Scientist: The target is a Ref family protein from Endozoicomonas, possibly a single domain of it: MKRQQYKNLAASIGCLACEKMNMPGTPAQLHHPRAGQGMAQRASDYDVIPLCREHHQGSVLSVHMTPVEFKFLFGTEQQLSDETRQRVADLKQQSIGGSYD

The starting nanobody, numbered sequentially along the chain, is: QVQLQESGGGLVQAGGSLRLSCAASGRTSSIDIMGWFRQAPGKEREFVAAINTRDGSTNYADSVKGRFTISRDNAKNTVYLQMNSLKPEDTAVYYCAAKVQLSSTSFRWYWGQGTQVTVSS

The two are predicted to dock like this:
């Protein structure tokens, strides 16, 4: 899957944190997790996590400003990145050859 | 489905104490974390405290550490928030919250209706 197609599908999920809080869908930004991966430059676009502005960079509950609380409530960045990859793969499968009625 | 029922809110003077309770019912075996959030007028809902139902570990917002204590009665699926040394800044609607496991890879947070805590100076 091409990098831009991956990012478009990831963004289409909407904010993962809002979804997990049972709140209405919120347009997502793409959060790039912190370094700690080997080939980070190429892998970082496939590691993005879709988060709204508040959960991405907000002062109350966000991956950037309150990382300990964010991790406790929503899981690690690795867990969220893995979930995003699975959700994108499922969306791709549905669009390419999934359902026959 | 999980239902959450808060109780124990009210009006208290600064320096005072309150104890909130939240009872969970329904599919309670799926609850991984129970806790409390609060929302003051004109502000966003913020995390207060939570307890992991499996290992008993706790987490607190910096603004309440040392003053608030979360505990759990496993037999009743009930959590308590003991709020000591209350300040006017603690005035908010307090929501009970539960992190419910939906599958091996999926979860959602569920909310109670909220209980008002008002701390007067």
């Amino acid at each position: 899957m091409k990098r831009q197609q991956y990012k478009n599908l990831a963004a289409s999920i909407g904010c993962l944190a809002c979804e997990k809080m049972n709140m209405p869908g919120t347009p997502a930004q793409l959060h790039h997790p912190r370094a700690g991966q080997g080939m980070a430059q190429r892998a970082s676009d496939y590691d993005v996590i879709p988060l709204c502005r508040e959960h991405h960079q907000g002062s109350v509950l966000s991956v950037h400003m309150t990382p300990v609380e964010f991790k406790f409530l929503f899981g690690t960045e690795q867990q969220l990145s893995d979930e995003t990859r699975q959700r994108v793969a499922d969306l791709k499968q549905q669009s390419i050859g999934g359902s026959y009625d | 489905q999980v239902q959450l029922q808060e109780s124990g809110g009210g009006l208290v003077q600064a320096g005072g104490s309150l104890r909130l309770s939240c009872a969970a019912s329904g599919r309670t075996s799926s609850i991984d974390i129970m806790g409390w959030f609060r929302q003051a007028p004109g502000k966003e809902r913020e995390f207060v405290a939570a307890i992991n139902t499996r290992d008993g570990s706790t987490n607190y917002a910096d603004s309440v550490k040392g003053r608030f204590t979360i505990s759990r009665d496993n037999a009743k699926n009930t959590v308590y928030l003991q709020m000591n040394s209350l300040k006017p800044e603690d005035t908010a609607v307090y929501y009970c919250a539960a992190k419910v496991q939906l599958s091996s890879t999926s979860f959602r947070w569920y909310w109670g209706q909220g209980t008002q805590v008002t701390v007067s100076s």

Colleague: Every structure and outcome here reflects a computer model's view of the interface rather than a laboratory measurement.

Scientist: What does R108Y+Y110L do in the nanobody's CDR3?

Colleague: Predicted binding stays about the same. R108 has a salt bridge and backbone hydrogen bond with target E19, whereas tyrosine only grazes target K20. Removing a positive charge near that lysine may offset the loss. Neither residue at 110 makes steady contact. The starting design remains the current lead.

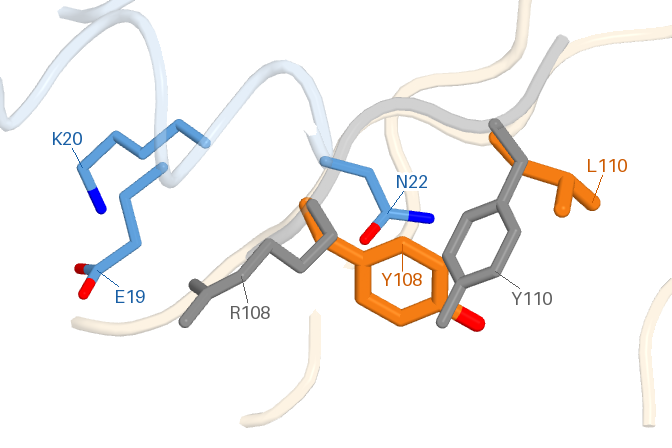
R108Y+Y110L near target E19, K20 and N22, with old side chains gray, new ones orange and target residues blue. In every panel, a dashed line is a polar contact in that particular model; the text counts only contacts that most of the models share.

Scientist: And K99L, also in CDR3?

Colleague: It is predicted to impair binding. K99 only brushes target L73, and the leucine variant cannot be placed reliably, so the contacts offer no explanation.

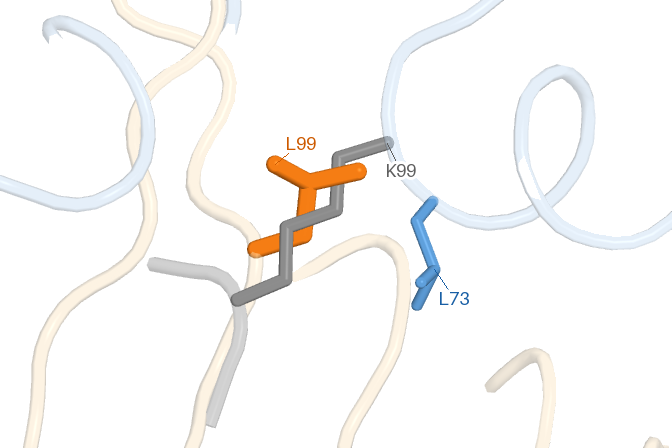
K99L beside target L73.

Scientist: How about I51L in CDR2?

Colleague: The prediction hardly moves. Leucine makes glancing contact with target F72, where isoleucine has none that lasts. Binder R108 also gains a hydrogen bond to target N22 and eases away from K20's charge, without a net benefit.

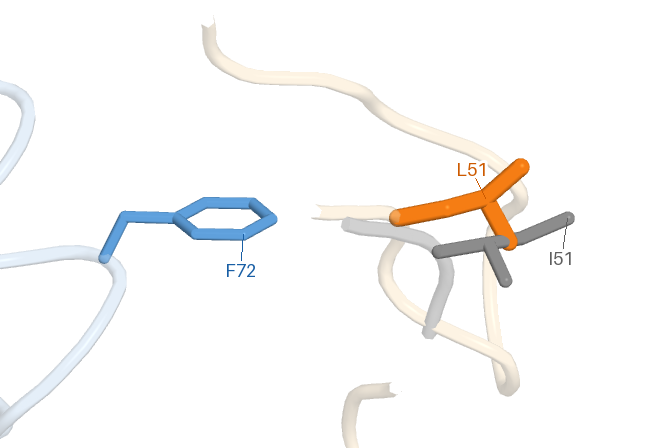
I51L near target F72.

Scientist: What happens with F107E in CDR3?

Colleague: Binding is predicted to hold level. Phenylalanine rests against target K20 and F74; glutamate gives up F74 but forms a salt bridge with K20. Binder R108 no longer sits near that lysine's charge, while W109 loses a hydrogen bond to target L73. Gains and losses plausibly cancel.

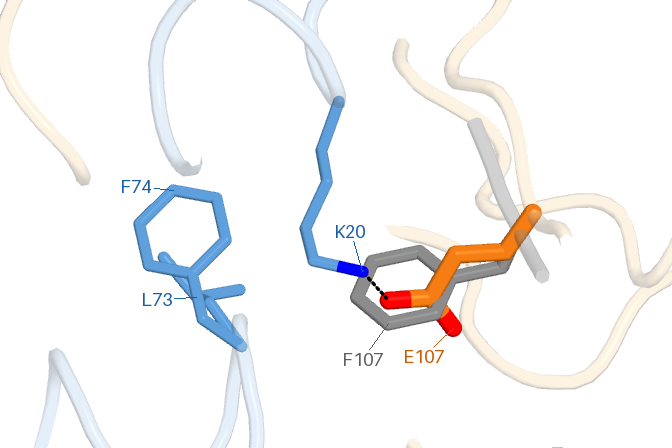
F107E with target K20, L73 and F74.

Scientist: And F107I?

Colleague: That substitution is predicted to impair binding. Its placement is uncertain, but a short, branched side chain may be unable to match either the ring's packing or glutamate's reach toward target K20.

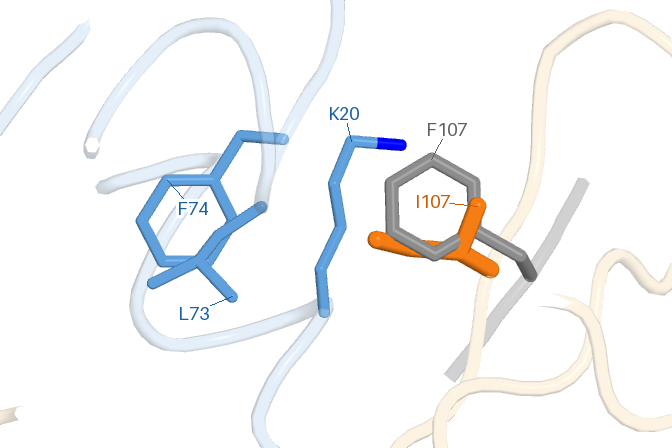
F107I with target K20, L73 and F74.

Scientist: What about N59I in CDR2?

Colleague: It is predicted to improve binding and becomes the current lead. Asparagine lies against target F72 alone, while isoleucine also reaches V68 and E69. A nonpolar side chain probably suits this largely hydrophobic helix face better than an amide.

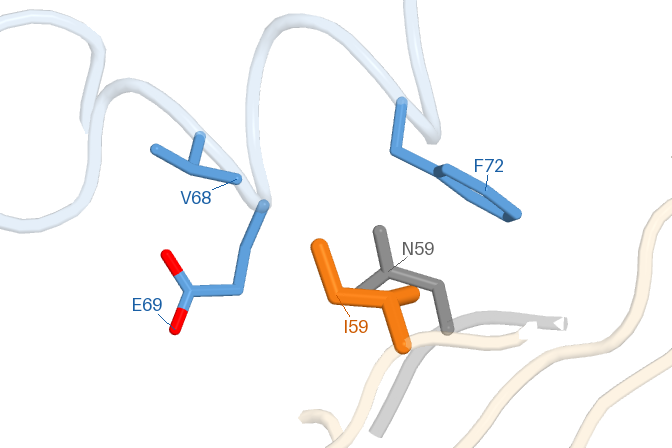
N59I against target V68, E69 and F72.

Scientist: With I59 in place, what does R108H do?

Colleague: No real change is predicted. Histidine trades the salt bridge with target E19 for a hydrogen bond to its backbone, and nestles against K20 and N22. That salt bridge appears dispensable.

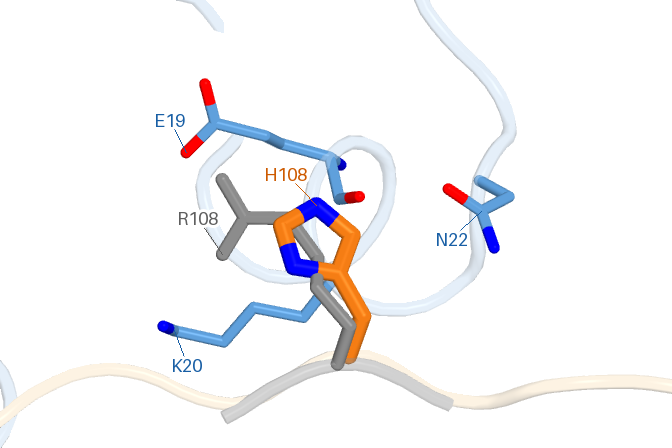
R108H with target E19, K20 and N22.

Scientist: Next is W109Y in CDR3.

Colleague: This step is predicted to improve binding, so Y109 joins the current lead. Both residues use their backbone to hydrogen-bond with target K20 and N22, donate a hydrogen bond to L73's backbone, and pack against K20, M21 and L73. The unchanged contacts don't explain the gain, though the smaller ring may fit more comfortably.

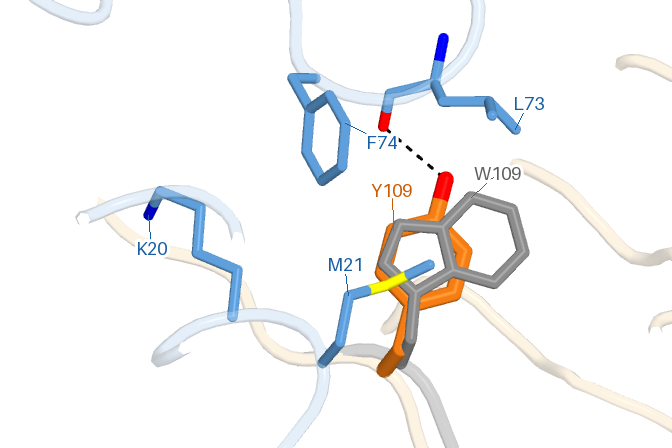
W109Y among target K20, M21, L73 and F74.

Scientist: What comes of R108A+Y109H?

Colleague: The pair is predicted to impair binding severely, and no dependable complex emerges. Alanine removes the side chain lying along target E19 and K20, and histidine offers M21 and L73 a smaller, more polar ring. Either or both could be responsible.

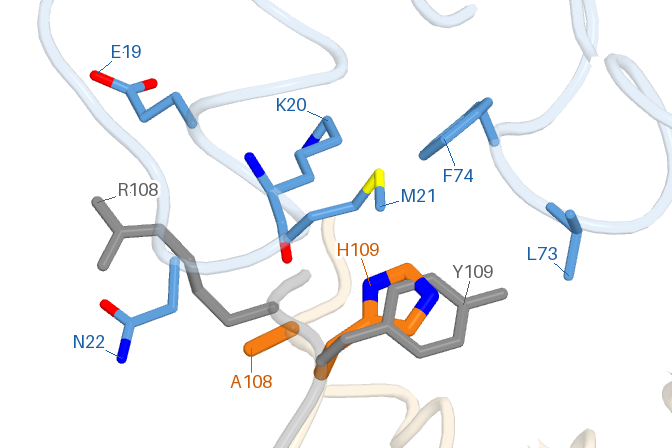
R108A+Y109H with target E19, K20, M21, N22, L73 and F74.

Scientist: How does F107Q fare?

Colleague: About the same as the current lead, by prediction. A hydrogen bond to target K20 replaces packing against K20 and F74. As with glutamate, a polar group reaching the lysine seems to compensate for the ring.

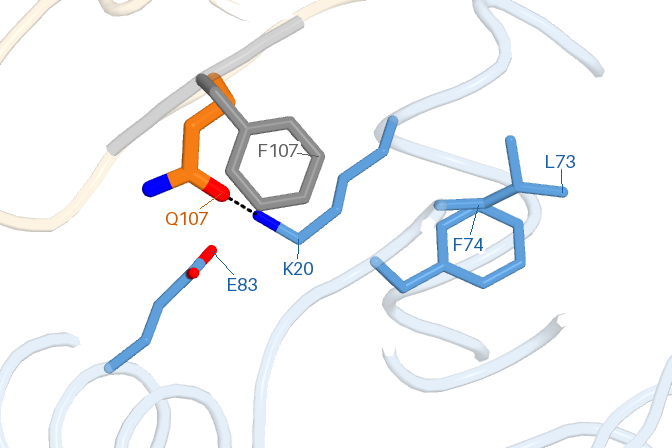
F107Q with target K20, L73, F74 and E83.

Scientist: And Y109F?

Colleague: Predicted binding is essentially unchanged. Without the hydroxyl, the hydrogen bond to target L73's backbone goes, but binder K99 picks one up there. The ring sits against M21, L73 and F74, and the backbone bonds to K20 and N22 persist. Y109 stays.

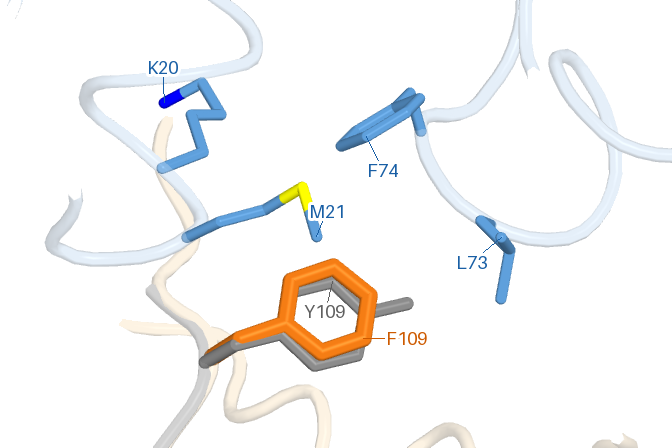
Y109F among target K20, M21, L73 and F74.

Scientist: What about S57F+R108N, in CDR2 and CDR3?

Colleague: Together they are predicted to impair binding. F57 and binder N52 settle against target F72, but I59 loses V68. N108 swaps packing on target E19 and K20 for a hydrogen bond to N22. Added contact with F72 is apparently not enough, though neither substitution can be singled out.

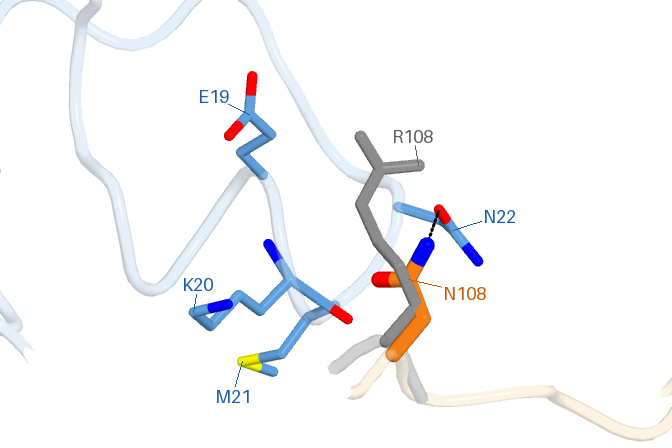
R108N with target E19, K20, M21 and N22.

Scientist: Then K99R+S106T, both in CDR3?

Colleague: This combination is predicted to improve binding, and both substitutions enter the current lead. Arginine hydrogen-bonds to the backbone of target L73, which lysine only skims in the previous lead. Position 106 stays in faint contact with target E83, and binder Y109 stops packing against K20. Arginine's longer reach is a plausible cause, but it is not tested alone.

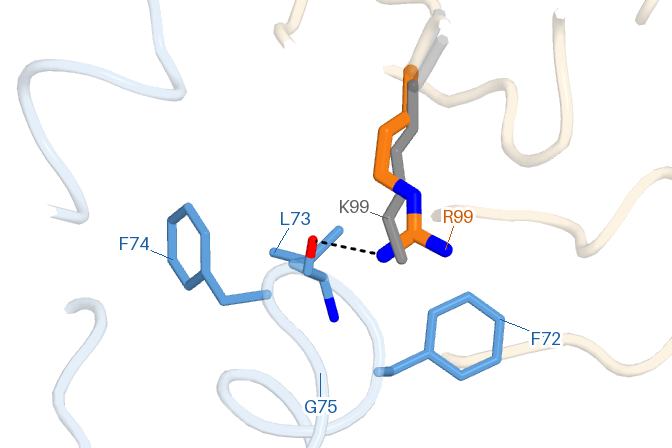
K99R with target F72, L73, F74 and G75.

Scientist: What does I51V+I59M give?

Colleague: A predicted tie. Methionine covers target V68, E69 and F72 as isoleucine does, and position 51 stays at the fringe of F72. The patch seems to accept a flexible nonpolar chain too.

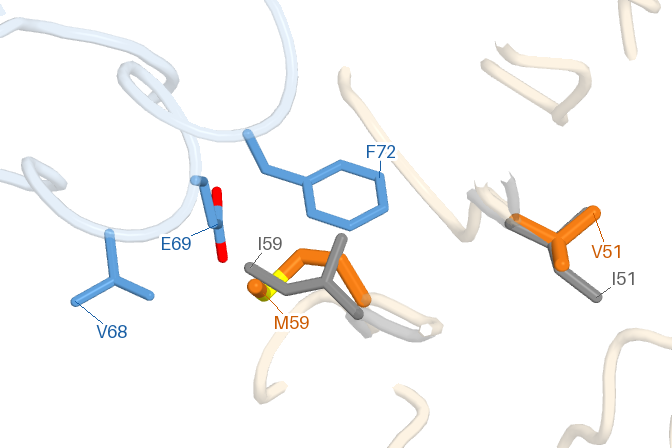
I51V+I59M with target V68, E69 and F72.

Scientist: And N52L+I59Y in the same loop?

Colleague: Here the substitutions are predicted to impair binding sharply. N52 is only in light contact with target F72, while I59 covers V68, E69 and F72. The variant has no trustworthy placement, so crowding by the larger residues is only a guess.

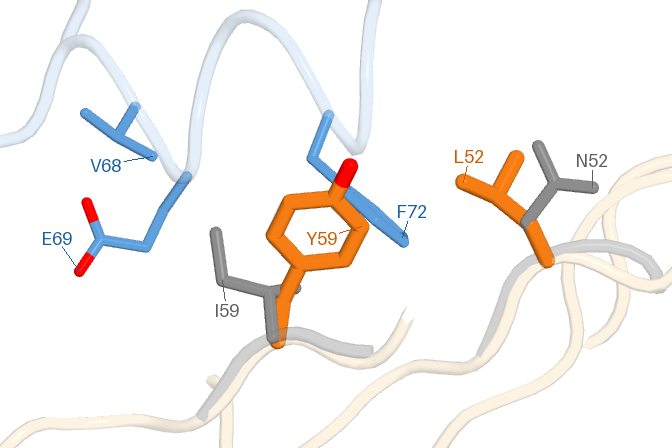
N52L+I59Y laid onto the earlier design's pose, with target V68, E69 and F72.

Scientist: How about S29F+F107A, in CDR1 and CDR3?

Colleague: They are predicted to impair binding. Position 29 has no lasting target contact either way, while alanine at 107 loses target F74 and scarcely reaches K20. That lost packing is the likelier cause, although an effect of F29 cannot be excluded.

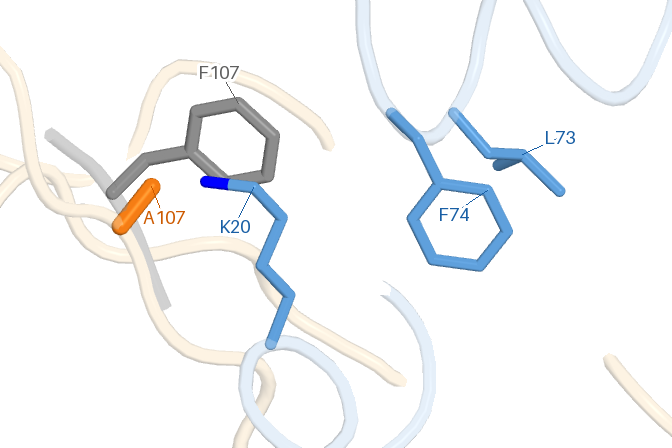
F107A with target K20, L73 and F74.

Scientist: What of I51T+I59L?

Colleague: The predicted difference is negligible. Leucine keeps target V68, E69 and F72, threonine remains peripheral, and binder framework residue F37 gains contact with L73. The current lead stands.

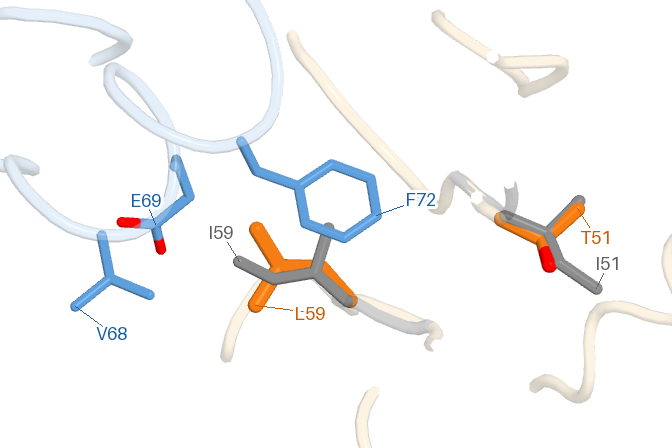
I51T+I59L with target V68, E69 and F72.

Scientist: What does Y109W do in this background?

Colleague: Restoring tryptophan is predicted to impair binding. It keeps the hydrogen bonds and even adds packing against target K20 and M21, so the contacts don't account for the drop. The result does agree with the earlier preference for tyrosine.

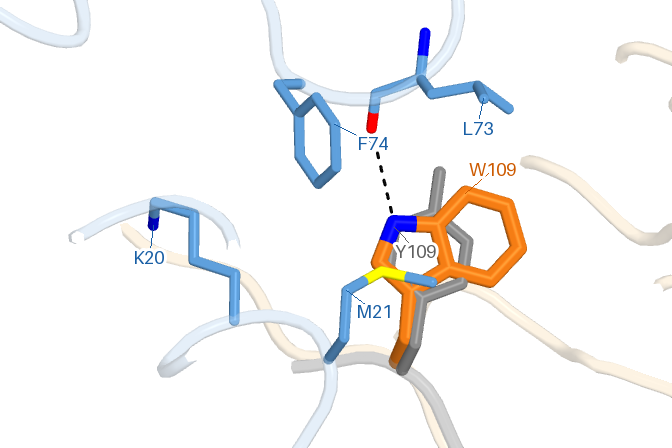
Y109W among target K20, M21, L73 and F74.

Scientist: And I59Y+Y110N?

Colleague: That step is predicted to impair binding. Tyrosine at 59 retains target V68 and F72 but loses E69, while position 110 just grazes N22 before and after. Both variants carrying Y59 fare worse, suggesting a poor fit, though each has a second substitution.

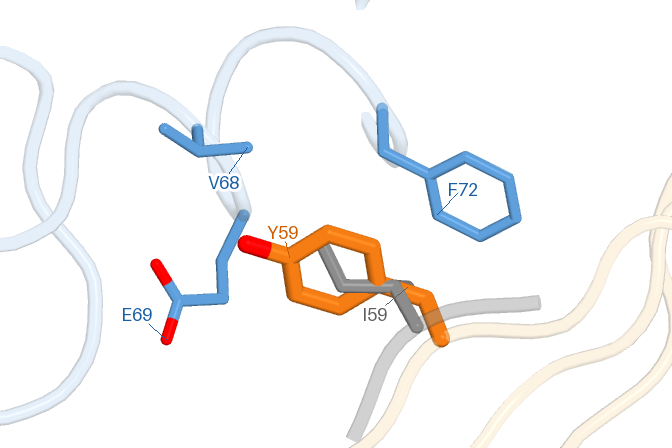
I59Y against target V68, E69 and F72.

Scientist: Which design comes out best overall?

Colleague: The one carrying N59I+K99R+S106T+W109Y. It is predicted to bind far better than the start, with moderate confidence in the modelled interface: QVQLQESGGGLVQAGGSLRLSCAASGRTSSIDIMGWFRQAPGKEREFVAAINTRDGSTIYADSVKGRFTISRDNAKNTVYLQMNSLKPEDTAVYYCAARVQLSSTTFRYYWGQGTQVTVSS

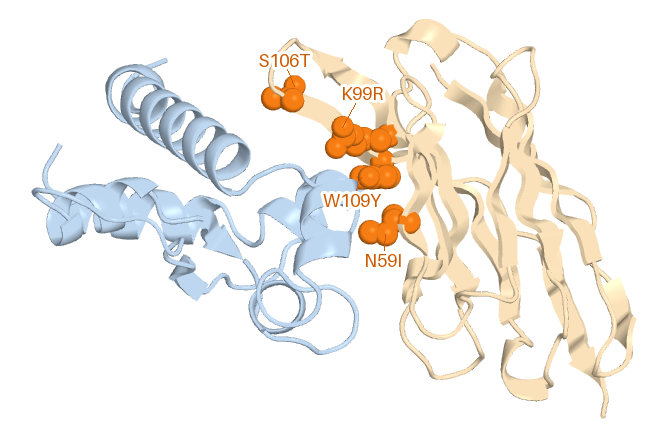
The whole final complex, with the target pale blue, the binder pale orange and side chains that differ from the start as orange spheres.

Scientist: So what does this target want from a binder?

Colleague: The predictions favor covering two neighboring areas. On the target's V68–F74 helix, binder I33 and A50 meet F72, framework F47 meets E69 and L73, and position 59 does best with an aliphatic side chain: isoleucine, leucine or methionine.

Around target E19–N22, CDR3 supplies backbone hydrogen bonds through position 109, where tyrosine or phenylalanine is favored, while framework F37 and W111 lie against M21. Arginine at 99, introduced alongside T106, adds a hydrogen bond to L73's backbone. Position 107 suits phenylalanine or a polar side chain long enough to reach K20. Position 108 tolerates arginine, histidine or tyrosine, and 51 accepts several replacements.

The predictions argue against leucine at 99, isoleucine at 107 and tryptophan at 109. Less certainly, because these come in pairs, they also disfavor tyrosine at 59, alanine at 107, histidine at 109, small residues at 108, and extra bulk at 52 or 57.